# Antibody replacements against a dinitrogenase cofactor biosynthesis domain

The starting design is an antibody Fv that sits mainly on a helical patch of its target, a dinitrogenase iron-molybdenum cofactor biosynthesis domain-containing protein from Desulfovibrionaceae. All structures and outcomes here come from prediction, and none from experiment.

Target sequence: MSGHRVLIALRGNEVAWRFDKTAEALVCDIDDAGEVTSRSEIIFARNSGEDLCEYVLAHNIDTVVAGGVEEEYYHYLRWKRVDVIDNVAGELGPVLDRLARGRLTSGDILFPQGGA

Starting design: VH: EVQLVESGGGLVQPGGSLRLSCAASGYTFSIYAIHWVRQAPGKGLEWIGGINPKFDDTIFSPKFKGRFTISADTSKNTAYLQMNSLRAEDTAVYYCARINHDTAFDYWGQGTLVTVSS VL: DIQMTQSPSSLSASVGDRVTITCRASSSVRNLRAHWYQQKPGKAPKLLIYSDNKLQSGVPSRFSGSRSGTDFTLTISSLQPEDFATYYCQQDRTNYTFGQGTKVEIK

Structure prediction before any mutation:
Amino acid sequence: MSGHRVLIALRGNEVAWRFDKTAEALVCDIDDAGEVTSRSEIIFARNSGEDLCEYVLAHNIDTVVAGGVEEEYYHYLRWKRVDVIDNVAGELGPVLDRLARGRLTSGDILFPQGGA
Amino acid sequence: EVQLVESGGGLVQPGGSLRLSCAASGYTFSIYAIHWVRQAPGKGLEWIGGINPKFDDTIFSPKFKGRFTISADTSKNTAYLQMNSLRAEDTAVYYCARINHDTAFDYWGQGTLVTVSS
Amino acid sequence: DIQMTQSPSSLSASVGDRVTITCRASSSVRNLRAHWYQQKPGKAPKLLIYSDNKLQSGVPSRFSGSRSGTDFTLTISSLQPEDFATYYCQQDRTNYTFGQGTKVEIK
């Protein structure tokens, strides 16, 4: 199976504004057809950028979705071949839908009621 | 303003060693990777390897692993390329380059020439 | 590692011509992207296009990039005298590898 694993940093039902302040995330597997094949909600006891990077690497996350990602963590993740889709704002549903279709890009703002 | 300056090139005999320096300025050195790329006379670009200075982590082209090492001194904002067991085919201009947000090489030094000859 | 094969190895064209340079990756992997560099004699390379199609600041808009599968293309829409140079593609998904280069000569 050549799917990829994504971590979406969350604050409630929305993408978390700050990677290094993230206390919860959705981890999901997406297959080559764009189908979400598994989902796990993760709660972090500590919320530091370094701990979150360690989690990402230890759990073979291929892609991170978040709002703001500090330059040091962004470049470290990319150095480790983790793709980073940053500056995303919006609700989990629309974000996950665009992500699964391979169309989510940095800076996207996705809310159900006419977004922006 | 981002600036990279290579130094340490020169004439060296086969089997010798040389350390090149890449002095960086105009940005936060520790968080951007620095890469080394060389170009033999009349030839194309060849990637050697790179370093993430914050985590002191290196990657190498398999061709150069074992003979070349890369290090960085964050107190001097400088990356180094240590070259050992040099051969005539290592004669080239050596560049250092910094990554941008999308890991492309957006800033390059002027290059330093290494000539390996008896 | 992914190899990047450029074509053509050289070309000659007139000022005003549309020039297309192609770079083919040896395999398809997720998040594979190409970057394009220009190098003039005696100078360091200069970034033109990154992540397939993003134009670097200060680069003229006659340069553009595109992608179809594992084929990456650099286009110069109207060749200018200052575009005489060698052009390289690069991938960074599995290590960093450059294409062999394309020398563009103005006739």
């Amino acid at each position: 199976m050549s799917g990829h694993r994504v971590l979406i940093a969350l604050r409630g039902n929305e993408v978390a504004w700050r990677f290094d302040k993230t206390a919860e995330a959705l981890v999901c597997d997406i297959d080559d057809a764009g189908e979400v094949t598994s989902r796990s909600e993760i709660i972090f006891a500590r919320n530091s950028g370094e701990d979150l990077c360690e989690y990402v690497l230890a759990h073979n996350i291929d892609t991170v979705v978040a709002g703001g990602v500090e330059e040091e963590y962004y470049h470290y993740l990319r150095w480790k071949r983790v793709d980073v889709i940053d500056n995303v704002a919006g609700e989990l549903g629309p974000v996950l839908d665009r992500l699964a279709r391979g169309r989510l890009t940095s800076g996207d703002i996705l809310f159900p009621q006419g977004g922006a | 303003e981002v600036q990279l300056v290579e130094s340490g090139g020169g004439l060296v005999q086969p089997g010798g060693s040389l350390r090149l320096s890449c002095a960086a300025s105009g940005y936060t050195f520790s968080i951007y990777a620095i890469h080394w790329v060389r170009q033999a006379p009349g030839k194309g670009l060849e990637w050697i390897g790179g370093i993430n200075p914050k985590f002191d982590d290196t990657i190498f082209s398999p061709k150069f692993k074992g003979r070349f090492t890369i290090s960085a001194d964050t107190s001097k904002n400088t990356a180094y390329l240590q070259m050992n067991s040099l051969r005539a085919e290592d004669t080239a201009v050596y560049y250092c380059a910094r990554i941008n947000h999308d890991t492309a090489f957006d800033y390059w030094g002027q290059g330093t020439l290494v000539t390996v000859s008896s | 590692d992914i190899q990047m094969t450029q074509s053509p190895s050289s070309l000659s064209a007139s000022v005003g011509d549309r020039v297309t340079i192609t770079c083919r990756a040896s395999s398809s992997v997720r998040n594979l992207r190409a970057h394009w560099y220009q190098q003039k004699p005696g100078k360091a390379p200069k970034l033109l296009i990154y992540s397939d199609n993003k134009l670097q600041s200060g680069v003229p808009s006659r340069f553009s990039g595109s992608r179809s599968g594992t084929d990456f293309t650099l286009t110069i829409s109207s060749l200018q005298p200052e575009d005489f140079a060698t052009y390289y593609c690069q991938q960074d998904r599995t290590n960093y590898t450059f294409g062999q280069g394309t020398k563009v000569e103005i006739k």

Numbering runs sequentially along each chain. Heavy A33, N52, D57 and I59 surround target W79, and heavy D57 also pairs with target K80. Heavy I31 lies against target E71 and E72, with heavy K54 forming a salt bridge to the latter. Heavy Y32 and I99 meet target H75, while heavy F55, H101 and T103 rest on target Y76, Y74 and R78, respectively. Light R30, N31 and R93 reach target H4, D83 and R81.

Each step is compared with the incumbent, the best design so far.

## 1. Heavy T103I

Heavy T103I leaves predicted binding essentially unchanged. Threonine and isoleucine both lie against target R78, so trading a hydroxyl for more hydrocarbon adds no new partner. The starting design remains the incumbent.

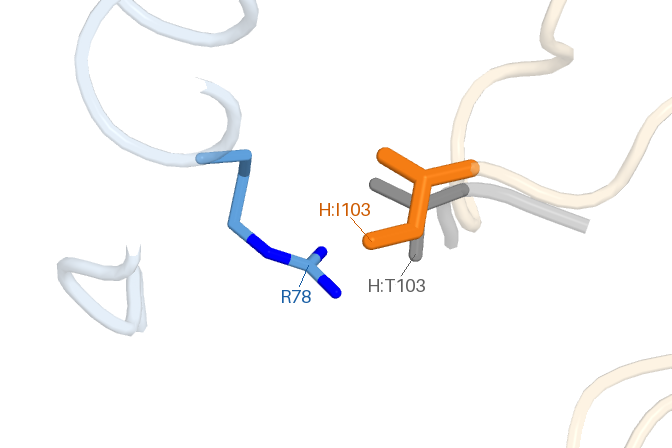
Heavy T103I beside target R78, with the old side chain gray, the new one orange and target residues blue. These views use one predicted model apiece and draw its polar contacts as dashes; a bond that most other predictions lack is treated as absent in the text.

## 2. Heavy Y32A and light R93K

With heavy Y32A and light R93K, the design ranks far worse. Alanine hardly reaches target H75, where the tyrosine rested. The light-chain lysine forms a salt bridge with target D83 in place of a backbone hydrogen bond to target R81.

Heavy I31 also loses target E71 and E72, while heavy H101 and T103 gain hydrogen bonds to target D86 and R78. This suggests a shifted fit, though neither replacement can be singled out. Both are dropped.

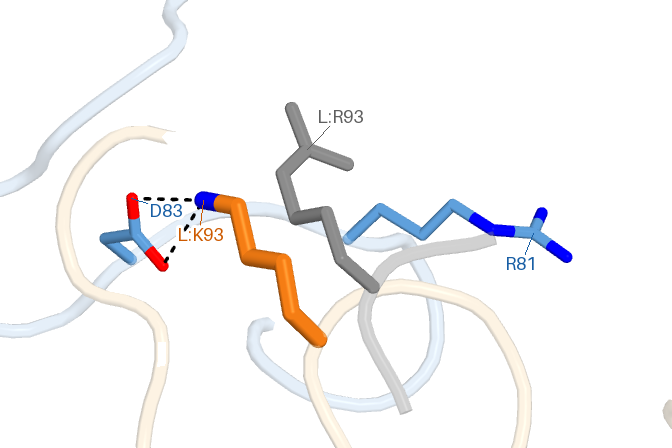
Light R93K with target R81 and D83.

## 3. Heavy N52F and heavy T103I

The predicted effect of heavy N52F with heavy T103I is positive. Asparagine touched only target W79, whereas phenylalanine lies against target H75, Y76 and W79, a cluster of rings well suited to an aromatic partner. Heavy I31 gains a backbone hydrogen bond to target H75, although light R93 now sits near the like-charged target R78.

Heavy I103 still rests on target R78 and made no difference alone, so the phenylalanine is the likely source of the gain. Both replacements enter the incumbent.

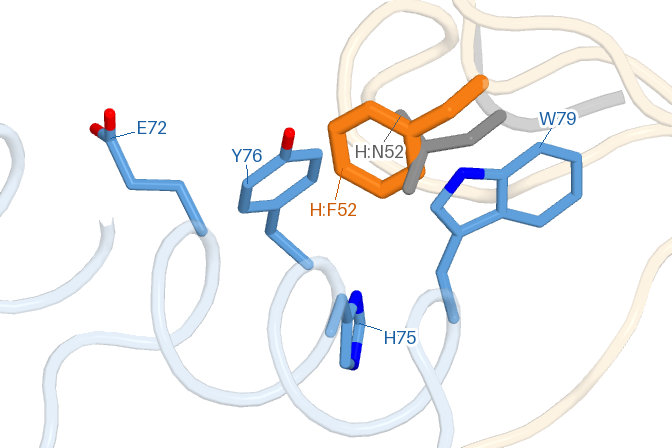
Heavy N52F with target E72, H75, Y76 and W79.

## 4. Heavy I31P and light D92N

Predicted binding is reduced by heavy I31P together with light D92N. Proline keeps contact with target E72 but loses target E71 and the backbone hydrogen bond to target H75, perhaps because its ring constrains the loop. Light N92 only grazes target R81, to which the aspartate made a backbone hydrogen bond. Either loss could matter, and the incumbent stands.

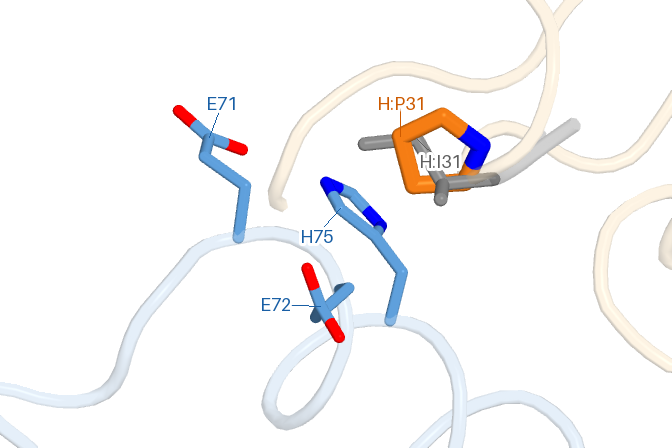
Heavy I31P with target E71, E72 and H75.

## 5. Heavy Y32F

Heavy Y32F ranks level with the incumbent. Removing the hydroxyl costs a hydrogen bond to target E71, while the ring stays against target H75. That bond appears to be worth little, possibly because water can satisfy the glutamate equally well. Tyrosine stays.

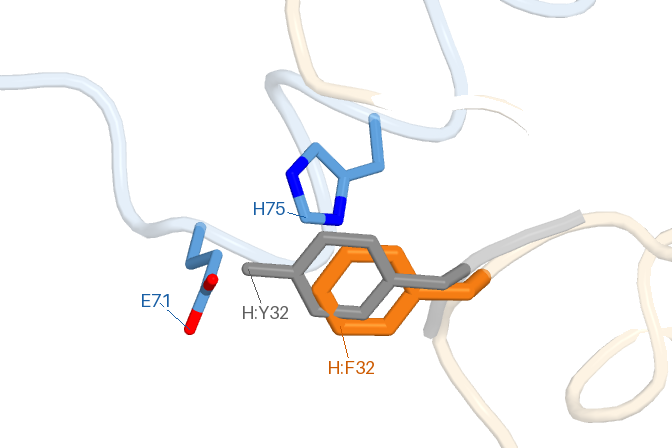
Heavy Y32F with target E71 and H75.

## 6. Heavy I31M and heavy I103K

The modelled interaction gets much weaker with heavy I31M and heavy I103K. Methionine preserves the isoleucine's contacts with target E71, E72 and H75. Lysine, however, loses steady contact with the target where isoleucine lay on target R78. Heavy D102 gains a salt bridge to that arginine, but heavy D57 stops resting on target W79 and heavy H101 loses its hydrogen bond to target Y74.

Repulsion between lysine and arginine is a plausible cause, though the lysine is not tested alone. Neither replacement is kept.

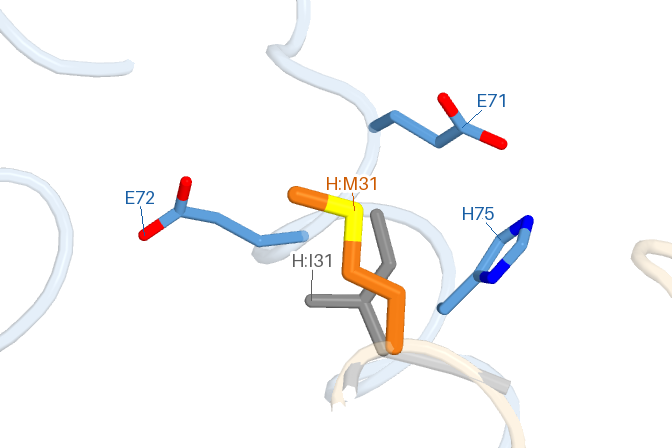
Heavy I31M with target E71, E72 and H75.

## 7. Heavy Y32K and light Y96M

Combining heavy Y32K with light Y96M has a neutral predicted effect. Lysine still lies along target H75 but lacks the hydrogen bond to target E71, and methionine gives up the tyrosine's contact with target R81. Heavy I31 loses its backbone hydrogen bond to target H75, while heavy H101 gains such bonds to target Y74 and R78. These changes may offset each other, and the incumbent is retained.

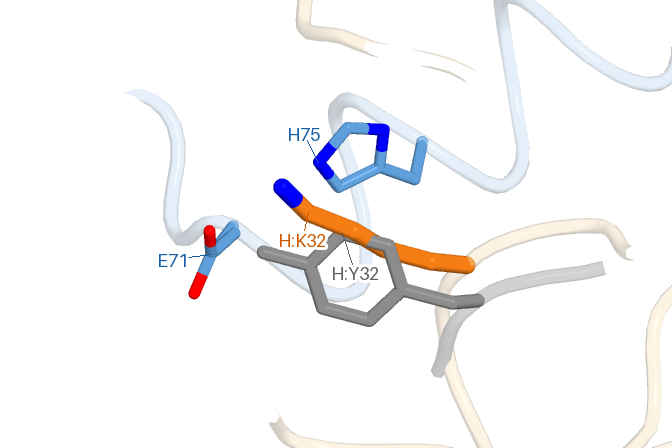
Heavy Y32K with target E71 and H75.

## 8. Heavy F55Y and heavy F105M

Heavy F55Y paired with heavy F105M is computed to be favorable. Tyrosine keeps the ring against target Y76 and adds a hydrogen bond to target E72, whose carboxylate is a natural acceptor for a hydroxyl. Heavy K54 also settles against target E72 and light R33 gains a salt bridge to target D83, while heavy H101 loses a hydrogen bond to target Y74.

Heavy position 105 has no steady target contact before or after. The tyrosine offers the more direct explanation, but methionine could act through the antibody's internal packing. Both are carried forward.

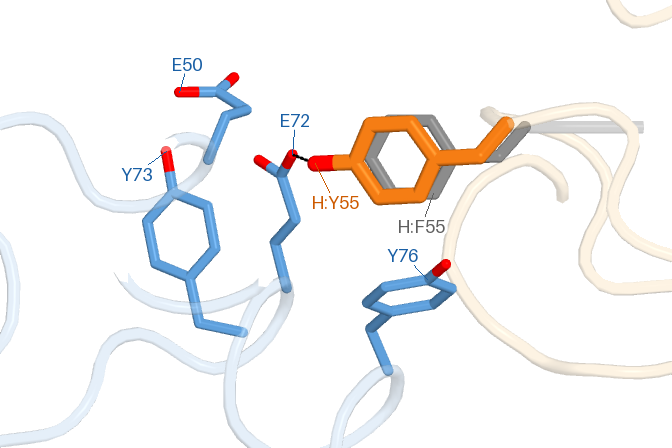
Heavy F55Y with target E50, E72, Y73 and Y76.

## 9. Heavy T58I

Predicted binding holds steady with heavy T58I. Threonine only brushes target W79 and isoleucine makes no lasting contact, so this side chain seems to contribute little to the interface. The replacement is not adopted.

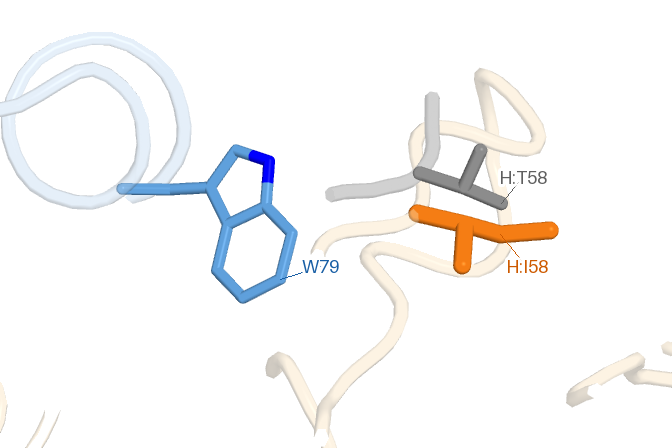
Heavy T58I with target W79.

## 10. Heavy D57A and heavy I103L

A design carrying heavy D57A and heavy I103L ranks worse. Alanine still touches target W79, but without a carboxylate it loses both the hydrogen bond to that residue and the salt bridge to target K80. Leucine lies on target R78 as isoleucine did. The missing polar contacts are the likelier cause, although the pair is not separated. The incumbent stays.

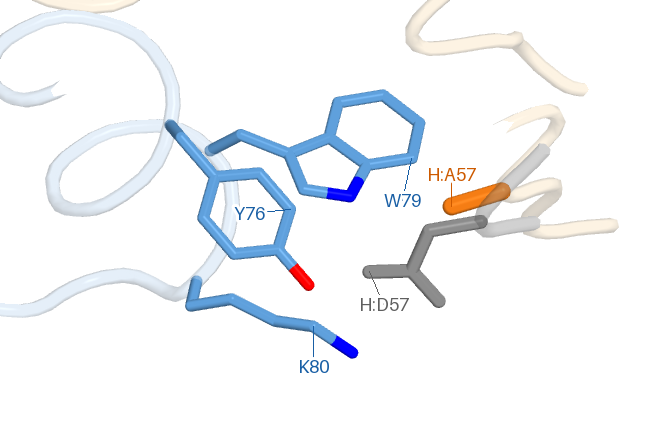
Heavy D57A with target Y76, W79 and K80.

## 11. Heavy G50R and heavy I59F

Heavy G50R with heavy I59F is computed to be strongly unfavorable. In the incumbent, the glycine skims target W79 and the isoleucine rests against it. The variant cannot be placed on the target with confidence, so its contacts are unknown. Larger side chains may crowd the tryptophan, but that remains a guess, and both are discarded.

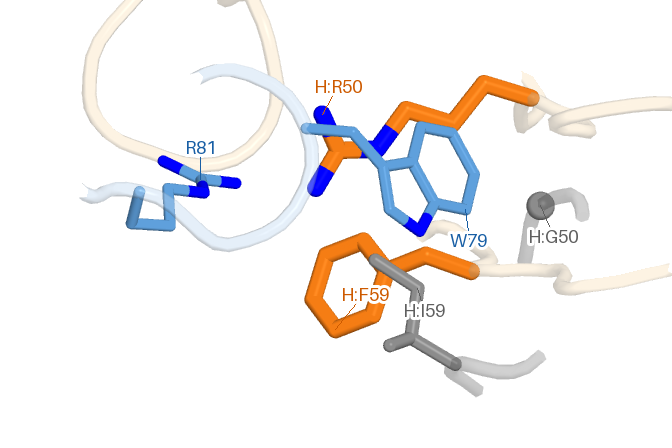
Heavy G50R and heavy I59F with target W79 and R81.

## 12. Heavy Y32T and heavy I51M

After heavy Y32T and heavy I51M, the modelled interaction is about as strong as before. Threonine loses the hydrogen bond to target E71 and scarcely reaches target H75. Methionine, like the isoleucine it replaces, is marginal to target W79.

Heavy position 32 thus seems tolerant, which makes loss of its ring alone a doubtful explanation for step 2. The incumbent is unchanged.

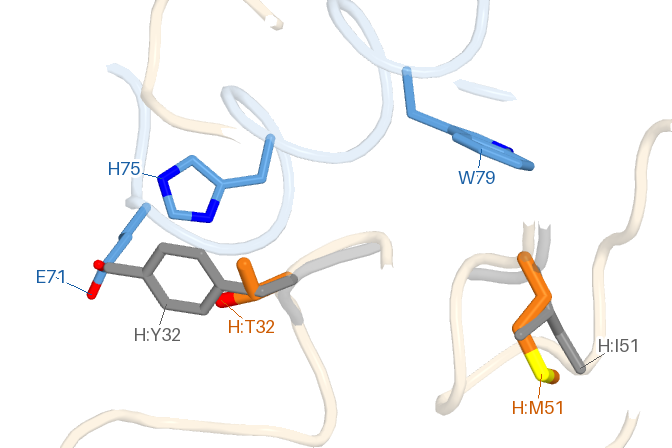
Heavy Y32T and heavy I51M with target E71, H75 and W79.

## 13. Heavy G50P

The predicted effect of heavy G50P is negative. Proline presses against target W79, which glycine hardly touched, and heavy D57 switches its hydrogen bond from target W79 to target Y76. Filling this space may disturb how the tryptophan sits, or proline may strain the antibody backbone. Crowding would also fit step 11. Glycine is retained.

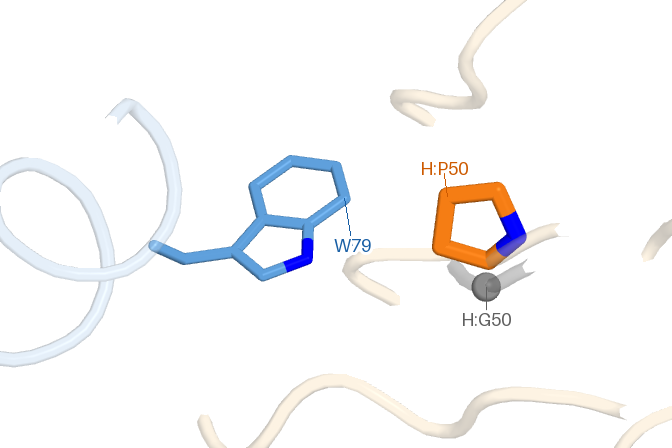
Heavy G50P with target W79.

## 14. Heavy F52Y and heavy D102N

Heavy F52Y and heavy D102N together weaken the modelled interaction. Tyrosine keeps the ring contacts with target H75, Y76 and W79 and adds a hydrogen bond to the backbone of target E72. However, heavy Y55 loses its own bond to that residue, and light R33 loses its salt bridge to target D83. Heavy N102 gives up the aspartate's faint contact with target R78.

The new hydroxyl may displace a useful bond, or the lost negative charge may matter near the arginine. Neither replacement is carried forward.

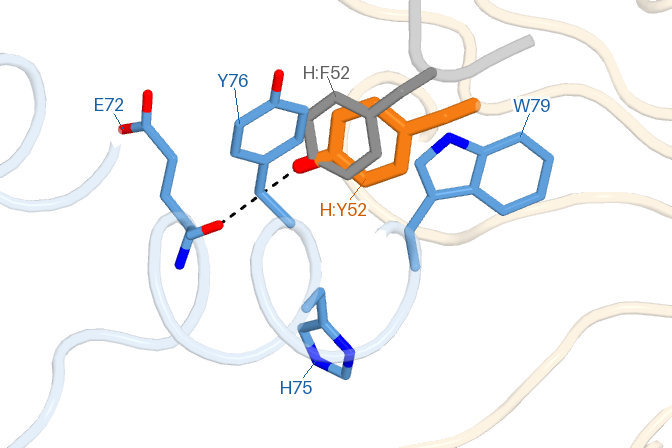
Heavy F52Y with target E72, H75, Y76 and W79.

## 15. Heavy I99T

With heavy I99T, predicted binding is improved. Neither the incumbent's isoleucine nor the threonine touches the target steadily, so direct contacts do not explain the gain. Heavy I103 now reaches target R81, suggesting that the smaller residue lets the third heavy-chain loop settle differently. This design becomes the incumbent.

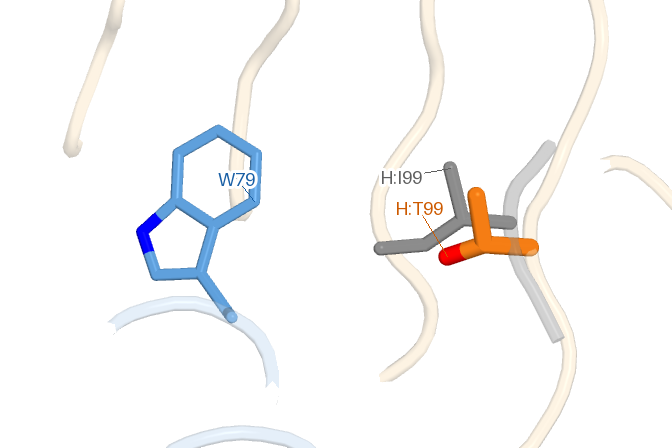
Heavy I99T with target W79.

## 16. Heavy F52N and light Y96K

The design with heavy F52N and light Y96K ranks far worse. Restoring asparagine keeps target W79 in reach but gives up target H75 and Y76. Heavy I31 loses its backbone hydrogen bond to target H75, and heavy Y32 no longer lies against target E71. Lysine also puts a positive charge close to target R81, which the tyrosine merely grazed.

Lost aromatic packing, consistent with step 3, and charge repulsion may both contribute. The incumbent stands.

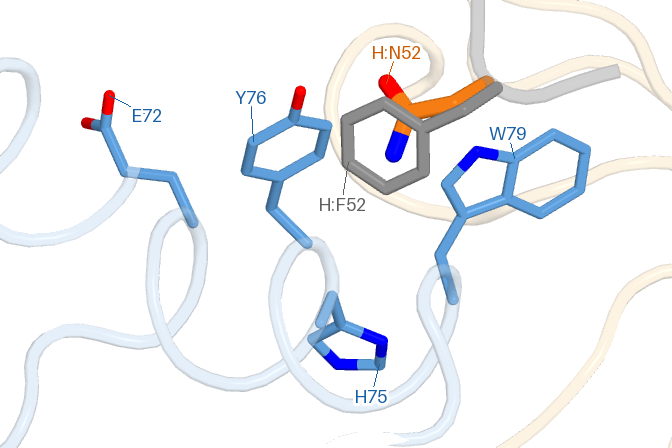
Heavy F52N with target E72, H75, Y76 and W79.

## The best design

The overall best is the design from step 15, carrying heavy N52F, F55Y, I99T, T103I and F105M with the original light chain. It ranks far better than the start, and its interface is predicted with confidence.

Final design: VH: EVQLVESGGGLVQPGGSLRLSCAASGYTFSIYAIHWVRQAPGKGLEWIGGIFPKYDDTIFSPKFKGRFTISADTSKNTAYLQMNSLRAEDTAVYYCARTNHDIAMDYWGQGTLVTVSS VL: DIQMTQSPSSLSASVGDRVTITCRASSSVRNLRAHWYQQKPGKAPKLLIYSDNKLQSGVPSRFSGSRSGTDFTLTISSLQPEDFATYYCQQDRTNYTFGQGTKVEIK

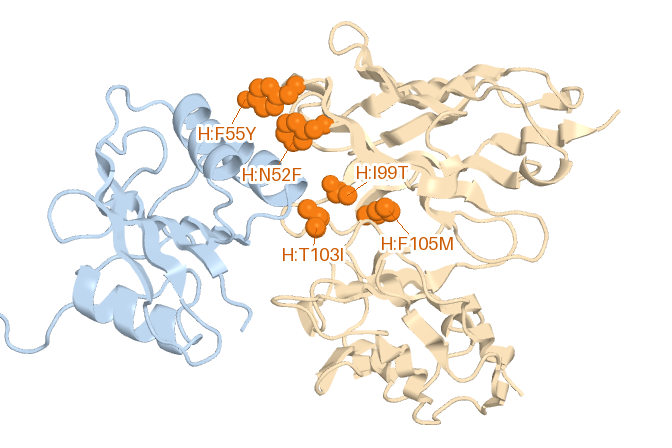
The whole final complex, with the target pale blue, the binder pale orange and side chains that differ from the start as orange spheres.

## What this target wants

The predictions favor an aromatic partner for target H75, Y76 and W79, best supplied here by phenylalanine at heavy 52. Heavy A33, H35 and I59 complete the surroundings of target W79, with glycine at heavy 50 apparently leaving it room. Complementary polar groups belong at the edges: heavy D57 for target W79 and K80, and heavy K54 and Y55 for target E72.

The favored design also keeps heavy I31 against target E71 and E72, threonine at heavy 99, and an uncharged side chain at heavy 103 beside target R78 and R81. Light R30, N31, D92 and R93 extend the interface over target H4, D32, R81 and D83. Heavy 32 and 58 appear more forgiving.

The predictions argue against enlarging heavy 50. From paired replacements, and so less certainly, they also discourage shrinking heavy 52 or adding a hydroxyl there, removing the charge at heavy 57, placing proline at heavy 31, and introducing lysine beside target R78 or R81.